# Nanobody variants against a head-tail adaptor protein

The target is the head-tail adaptor protein from Nitrobacteraceae.

Target sequence: MIDPGRLNTRLTLETPVESGDGQGGVVRSFAPQNVVWAQLAPRAAREGVTADADGAVLRITITLRGGVALTRAHRLVDGARIYRIIAWRERDHGALIEIDAELHQSPSS

Starting nanobody, numbered sequentially along the chain: EVQLVESGGGLVQPGGSLTLSCAASGFTSGILAMAWYRQAPGKKRELVAGLDKGGLEAYMDSVKGRFTISRDNAKNSVYLQMNSLRAEDTAVYYCAALVRRSELLARDYWGQGTLVTVSS

Structure prediction before any mutation:
């Protein structure tokens, strides 16, 4: 559920890329594509947050302005915070995009 | 490297106006977005207004209709016009830029900040 009027977070939309490793293989990584302005709304803590044995995985609703072309291969990033896109839907006749995402943090060490 | 220099802060009465400027220099062709953030005492730094390379503007709710972000590409500068200032707008305002450094890397750059004080 979005909090109306709070598109207050900058995220980077990243697209997957493959590049050579210099030895005949490939390295899969992500390249910044563009910036999006977003509202982030964590899911309620009662049952919407599941942590597995390897760390905390948080479910986040991300709302963007419409006109952003998303694919399942994209991800959203804010520093060490990586939001994996699970699904999205248009709202308000295409004026907004509401994204179901998981927060994954980069290893700190 | 990119350097950001803010100016235009100062003391102003409620209802007054200020224009903040941020001049970018260095490797400016990689800039993906510029934004103004602010940090008041005891609060976390928050996005005030942003402007991406494609011209899309974003504003925090409390400043919509009062603040306007704009840019002058010839001068590599971004501006924040602040009208109808209120006491809660008092903060250090920071200019920030997200800059593509390579195909795989983008990095944030920050200015030193400029103090805006709204007080009668």
């Amino acid at each position: 559920m979005i909090d109306p009027g709070r598109l207050n977070t900058r995220l980077t939309l990243e697209t997957p890329v493959e590049s050579g490793d210099g030895q005949g293989g490939v390295v899969r990584s992500f390249a910044p594509q563009n910036v999006v302005w977003a509202q982030l709304a964590p899911r309620a803590a009662r049952e919407g947050v599941t942590a597995d044995a390897d760390g905390a995985v948080l479910r986040i609703t991300i709302t963007l302005r419409g006109g952003v072309a998303l694919t399942r291969a994209h991800r959203l990033v804010d520093g060490a915070r990586i939001y994996r896109i699970i699904a999205w839907r248009e709202r308000d006749h295409g004026a907004l995009i509401e994204i179901d995402a998981e927060l994954h943090q980069s290893p700190s060490s | 490297e990119v350097q950001l220099v803010e100016s235009g802060g100062g003391l102003v009465q409620p209802g007054g106006s200020l224009t903040l400027s941020c001049a970018a220099s260095g490797f400016t062709s990689g800039i993906l977005a510029m934004a103004w953030y602010r940090q008041a005492p005891g609060k976390k730094r928050e996005l005030v207004a942003g402007l991406d390379k494609g011209g899309l503007e974003a504003y925090m709710d409390s400043v919509k209709g009062r603040f306007t972000i704009s840019r002058d590409n010839a001068k590599n500068s971004v501006y924040l016009q602040m009208n109808s200032l209120r006491a809660e707008d008092t903060a250090v305002y920071y200019c920030a830029a997200l800059v593509r450094r390579s195909e795989l890397l983008a990095r944030d750059y920050w200015g030193q900040g400029t103090l805006v004080t709204v007080s009668s």

Every structure and binding outcome described here comes from computation, not experiment.

## The binder's loops near target Arg10, Pro32 and Trp37

The first candidate carries D108E in CDR3, and the modelled interaction is weaker than that of the starting nanobody, which remains the working design. Binder Asp108 forms a salt bridge with target Arg10, whereas the variant cannot be placed reliably. Glutamate keeps the charge but adds a methylene, so the bridge may depend on side-chain length.

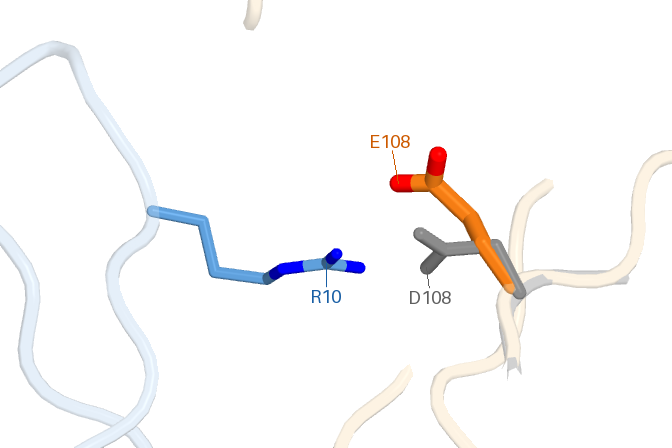
D108E overlaid on the earlier pose near target Arg10, with the old side chain gray, the new one orange and the target blue. The close-ups each come from a single predicted structure, whose polar contacts are dashed; the text goes by what most predictions agree on, which may be fewer bonds.

With L51V+D108E, the nanobody is less likely to bind, by the model. Binder Leu51 in CDR2 only grazes target Trp37, and the variant's contacts are uncertain. Because D108E is unfavorable alone, the effect of the smaller valine cannot be separated.

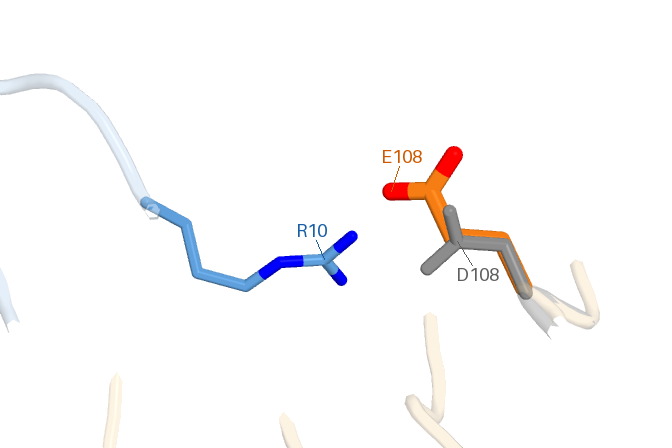
D108E from this pair, overlaid on the earlier pose beside target Arg10.

L98D, in CDR3, weakens the modelled interaction. Binder Leu98 lies against target Arg10, and although aspartate could in principle pair with that arginine, no dependable arrangement emerges. The position probably supplies nonpolar packing that a short, charged group cannot replace.

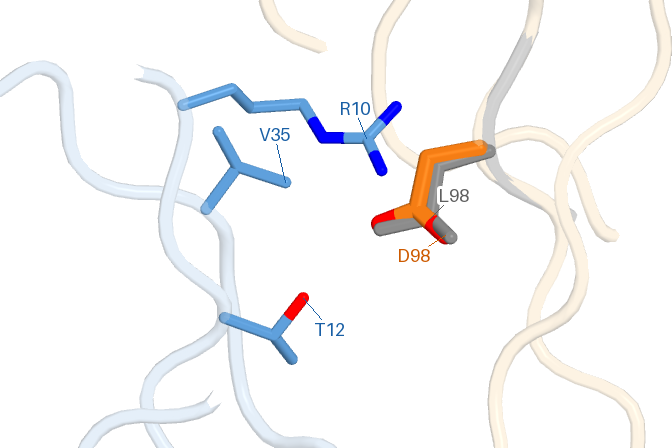
L98D on the earlier pose, with target Arg10, Thr12 and Val35.

The model rates D52I+R100Y as less likely to bind. Binder Asp52 in CDR2 lightly contacts target Val35 and Trp37, while Arg100 in CDR3 rests on target Pro32 and hydrogen-bonds to its backbone. Two charges disappear together, and without a reliable structure this candidate cannot show which edit matters.

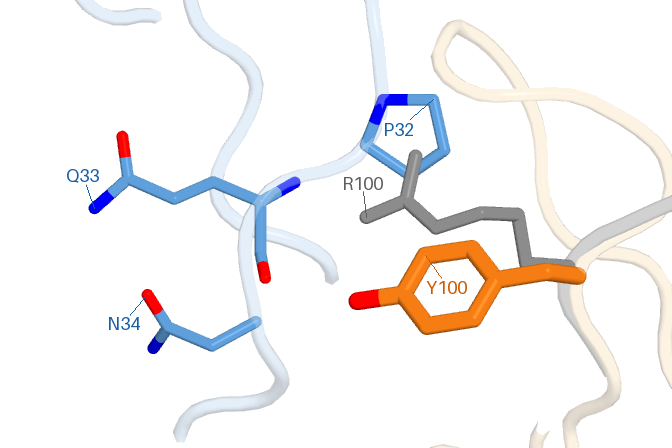
R100Y on the earlier pose, with target Pro32, Gln33 and Asn34.

D52K+L98I gives a weaker modelled interaction. One edit reverses a charge beside target Val35 and Trp37, and the other moves the branch point of the side chain resting on target Arg10. Either could disturb the fit, but the new contacts are unresolved.

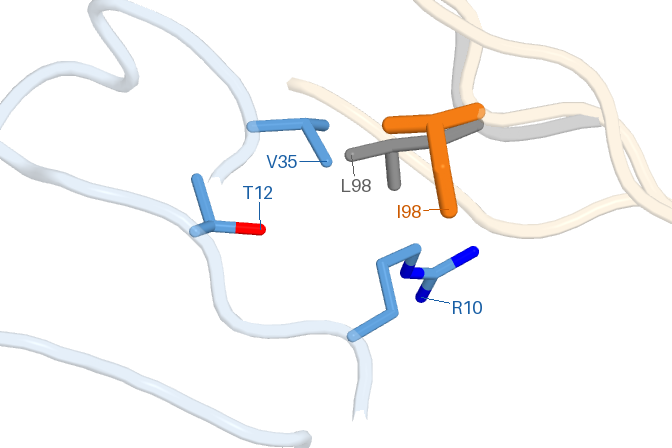
L98I on the earlier pose, with target Arg10, Thr12 and Val35.

Combining R100Y+L105W in CDR3 makes predicted binding less likely. Both original residues meet target Pro32, binder Arg100 closely and Leu105 only marginally. A bulky tryptophan may be hard to accommodate here, though the variant's placement is too uncertain to show a clash.

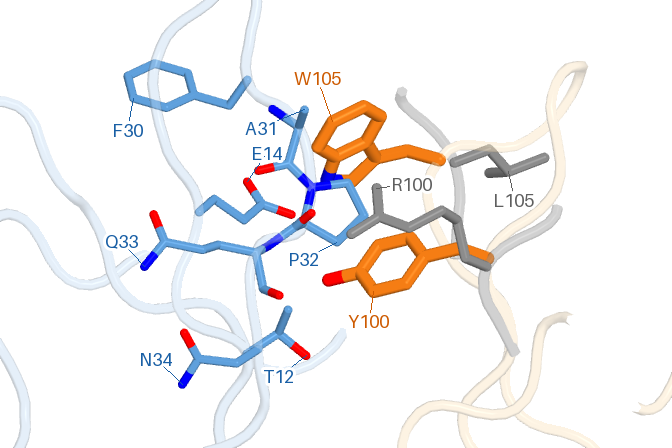
R100Y+L105W on the earlier pose, with target residues including Phe30, Ala31 and Pro32.

For A35W+Y59T, the modelled interaction gets weaker. Binder Ala35 in CDR1 just reaches target Trp37, and binder Tyr59 in CDR2 skims target Leu7. These faint contacts do not explain the result, and the variant has no clear placement. Crowding by the added indole or loss of the tyrosine ring could contribute.

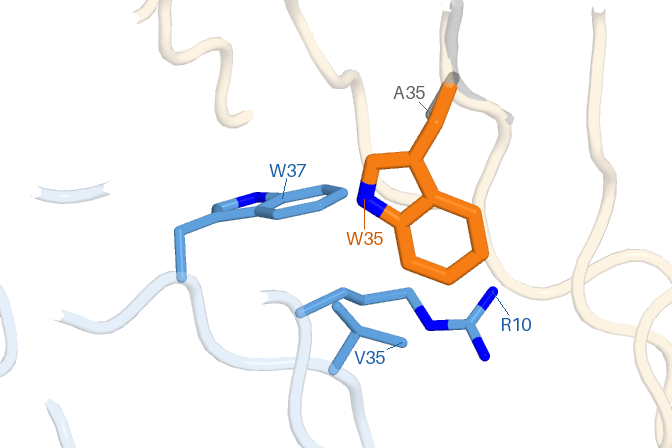
A35W on the earlier pose, with target Arg10, Val35 and Trp37.

R100Y alone leaves the modelled interaction essentially unchanged and is not carried forward. Tyrosine reproduces arginine's packing against target Pro32 and the hydrogen bond to its backbone, while binder Leu32 gains a contact with target Asn34. Positive charge therefore seems dispensable here. The result also implicates D52I and L105W in the earlier losses, at least when combined with this tyrosine.

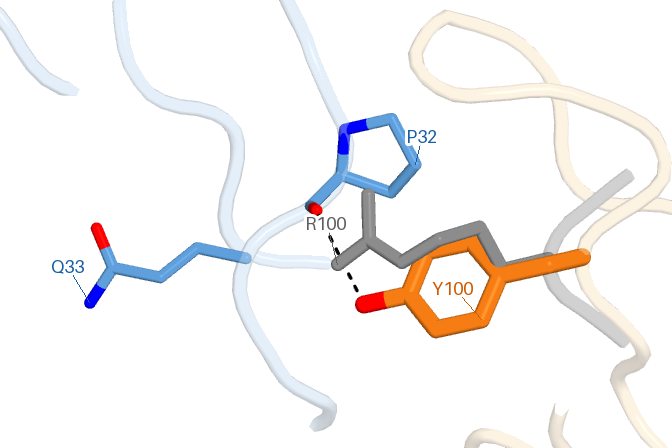
R100Y beside target Pro32 and Gln33.

## CDR2 against target Trp37

L56D makes the nanobody less likely to bind, by the model. Binder Leu56 packs against target Trp37, and the aspartate variant has no well-defined position on the target. A carboxylate is costly to remove from water and is probably a poor substitute for leucine beside an indole ring.

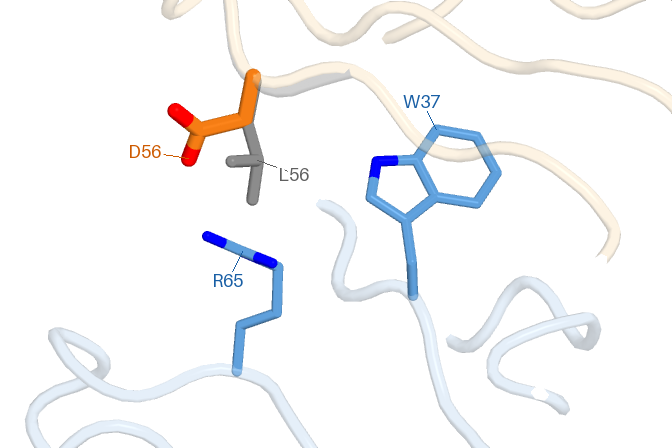
L56D on the earlier pose, with target Trp37 and Arg65.

The modelled interaction weakens with A58L. Binder Ala58 also sits against target Trp37, using only a methyl group. Leucine's contacts cannot be assigned with confidence, but since both residues are nonpolar, limited space is a plausible explanation.

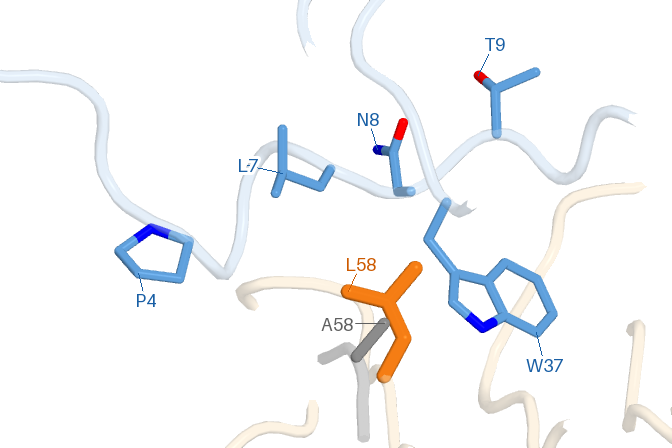
A58L among target Pro4, Leu7, Asn8, Thr9 and Trp37.

## CDR3 and CDR2 along the target's strands

E103R+L105S strengthens the modelled interaction, and both edits enter the working design. Binder Glu103 only brushes target Val17, Ala31 and Pro32, whereas Arg103 packs against Val17, perhaps helped by its longer side chain. Binder Ser105 stays at the margin of target Pro32, as the leucine does, and may suit an exposed site better. The new packing is suggestive, but neither edit is tested alone, so the gain belongs to the pair.

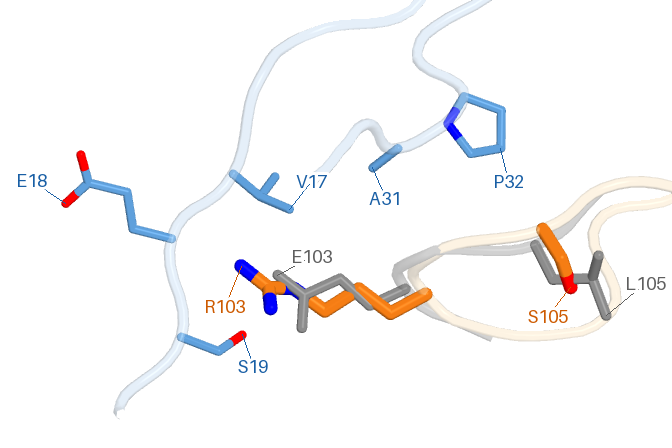
E103R+L105S with target Val17, Glu18, Ser19, Ala31 and Pro32.

Against this working design, D52Y is far less likely to bind, by the model. Binder Asp52 now lies directly against target Trp37, and the tyrosine variant cannot be positioned reliably. A large ring may not fit there. The earlier candidates containing isoleucine or lysine are also consistent with a preference for a small acidic residue, although each has a second edit.

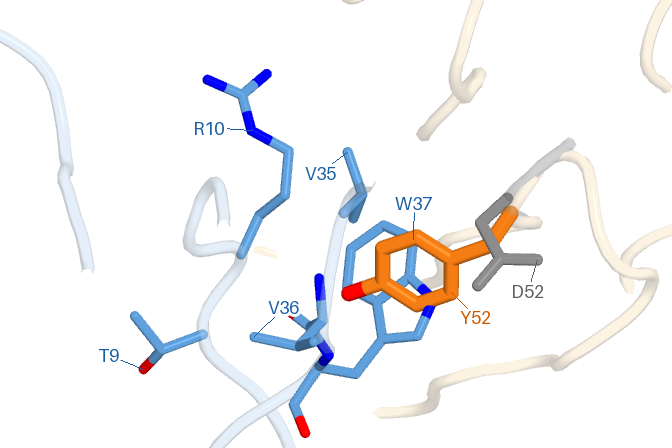
D52Y on the earlier pose, with target residues including Val35 and Trp37.

With D108W, the modelled interaction gets much weaker. Tryptophan cannot form the salt bridge between binder Asp108 and target Arg10, and no convincing complex is predicted. Together with the glutamate result, this suggests that both negative charge and short reach matter.

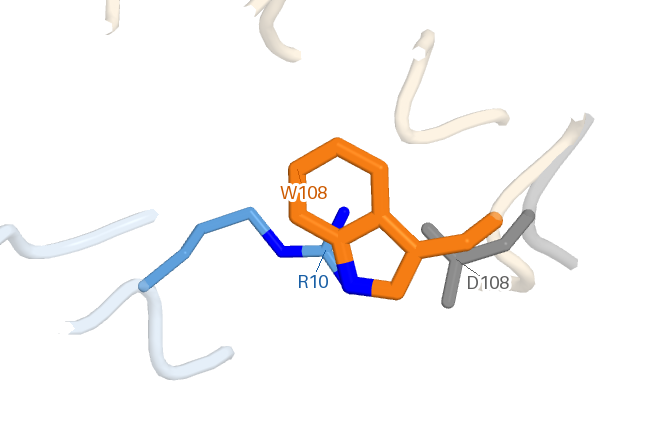
D108W on the earlier pose, beside target Arg10.

R100N sharply lowers the predicted likelihood of binding. Binder Arg100 provides packing and a hydrogen bond at target Pro32, while the asparagine's contacts remain undetermined. Since tyrosine preserves both interactions in the earlier background, asparagine may simply be too short, despite its ability to donate hydrogen bonds.

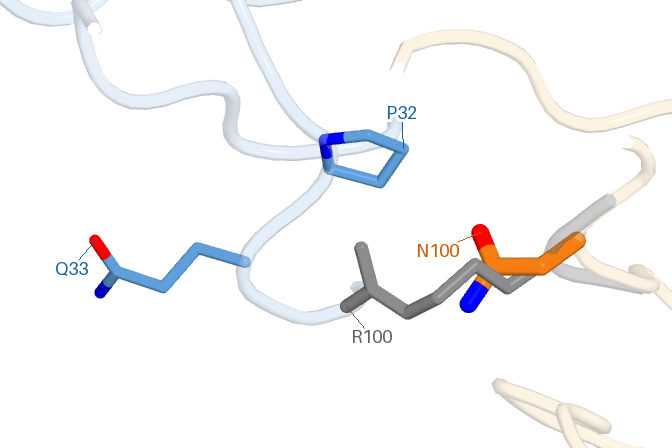
R100N beside target Pro32 and Gln33.

L56Y makes the modelled interaction much stronger and joins the working design. Before this edit, with E103R+L105S in place, binder Leu56 rests on target Arg65 instead of Trp37. Tyr56 keeps that packing, hydrogen-bonds to Arg65 and makes a backbone hydrogen bond with Trp37. Nearby, binder Asp52 gains a hydrogen bond to target Trp37, while binder Glu57 loses its backbone hydrogen bond with target Arg65. Tyrosine probably suits this site because it offers arginine both a flat ring and a polar hydroxyl.

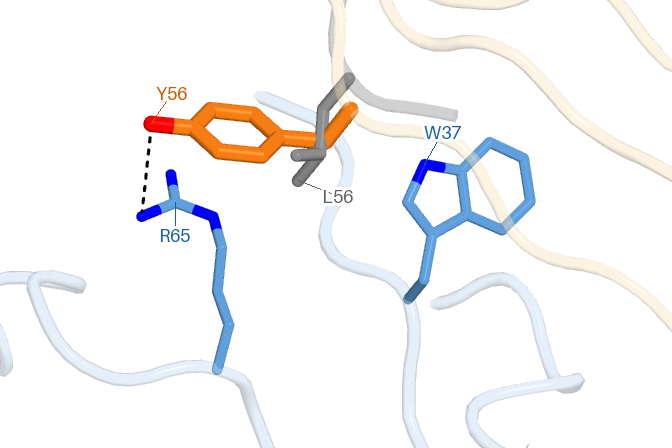
L56Y with target Trp37 and Arg65.

The candidate A58F+D108S is much less likely to bind than the updated working design, by the model. It puts a large ring where binder Ala58 meets target Trp37 and removes the charge that pairs with target Arg10. The new arrangement is uncertain, and earlier results at both positions make either edit a plausible cause.

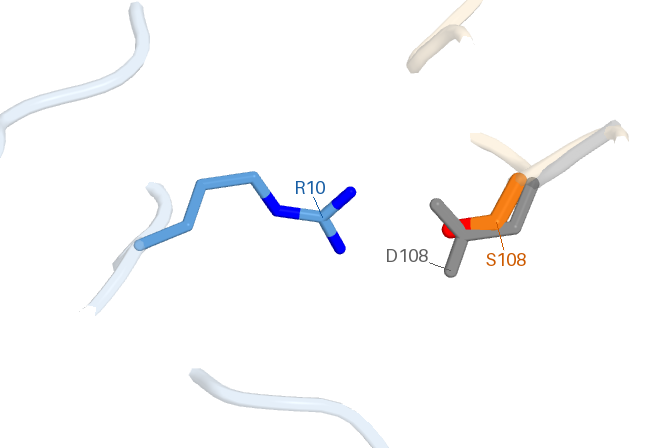
D108S on the earlier pose, beside target Arg10.

L98D+L104D greatly weakens the modelled interaction. Binder Leu98 and Leu104 lie against target Arg10 and Ala31, respectively, and replacing both with carboxylates leaves no trustworthy placement. Lost nonpolar packing is a likely reason, but L98D is already unfavorable alone, so the contribution of L104D is unknown.

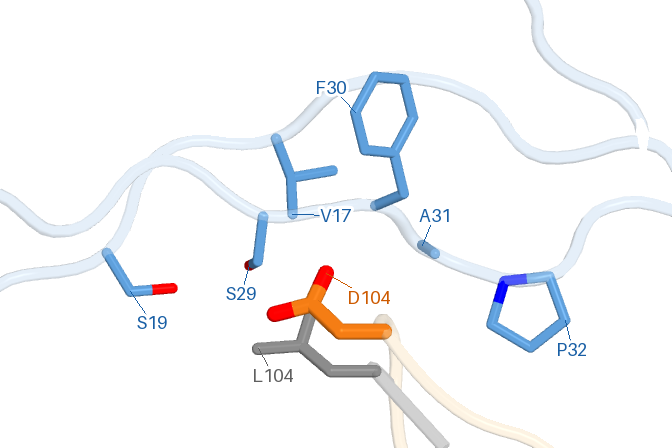
L104D on the earlier pose, with target residues including Val17, Ser29 and Ala31.

For A33V+Y56R, predicted binding becomes far less likely. Binder Ala33 in CDR1 nestles against target Val35 and Trp37, and binder Tyr56 hydrogen-bonds with target Trp37 and Arg65. Valine may crowd the first site, and arginine may be repelled by Arg65. Neither edit is isolated, and no reliable structure distinguishes these explanations.

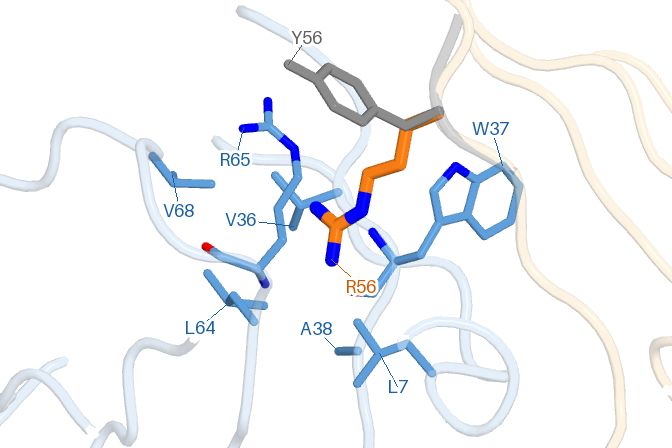
Y56R on the earlier pose, with target residues including Trp37 and Arg65.

## The interface as a whole

The best-ranked design carries L56Y+E103R+L105S. Its modelled interaction is much stronger than that of the starting nanobody, although the interface is predicted with only moderate confidence.

Final sequence: EVQLVESGGGLVQPGGSLTLSCAASGFTSGILAMAWYRQAPGKKRELVAGLDKGGYEAYMDSVKGRFTISRDNAKNSVYLQMNSLRAEDTAVYYCAALVRRSRLSARDYWGQGTLVTVSS

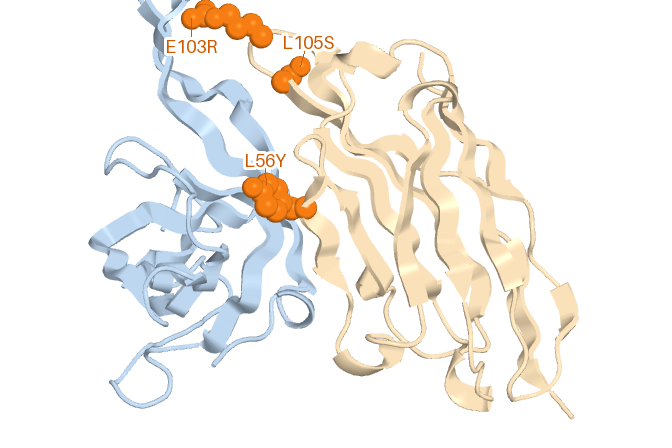
The final complex, with the target pale blue, the binder pale orange and the side chains changed by L56Y+E103R+L105S as orange spheres.

The predictions favor a binder that surrounds target Trp37 with compact side chains at positions 33, 52 and 58: two alanines for packing and Asp52 for a hydrogen bond. Framework Leu47 adds packing against target Asn8, Thr9 and Trp37, and framework Lys64 forms a salt bridge with target Asp3, though neither is varied. The clearest single gain comes from tyrosine at binder position 56, which both packs against and hydrogen-bonds to target Arg65.

In CDR3, the model favors short, acidic Asp108 and nonpolar Leu98 at target Arg10. Binder position 100 appears to need a long hydrogen-bond donor, such as arginine or tyrosine, to engage target Pro32. Binder Arg103 and Ser105 are favored as a pair, with the arginine on target Val17, while binder Leu104 and Ala106 cover target Ala31 and Pro32.

The predictions argue against aspartate at binder positions 56 and 98, added bulk at 52 and 58, shortening position 100 to asparagine, and replacing Asp108, even with glutamate.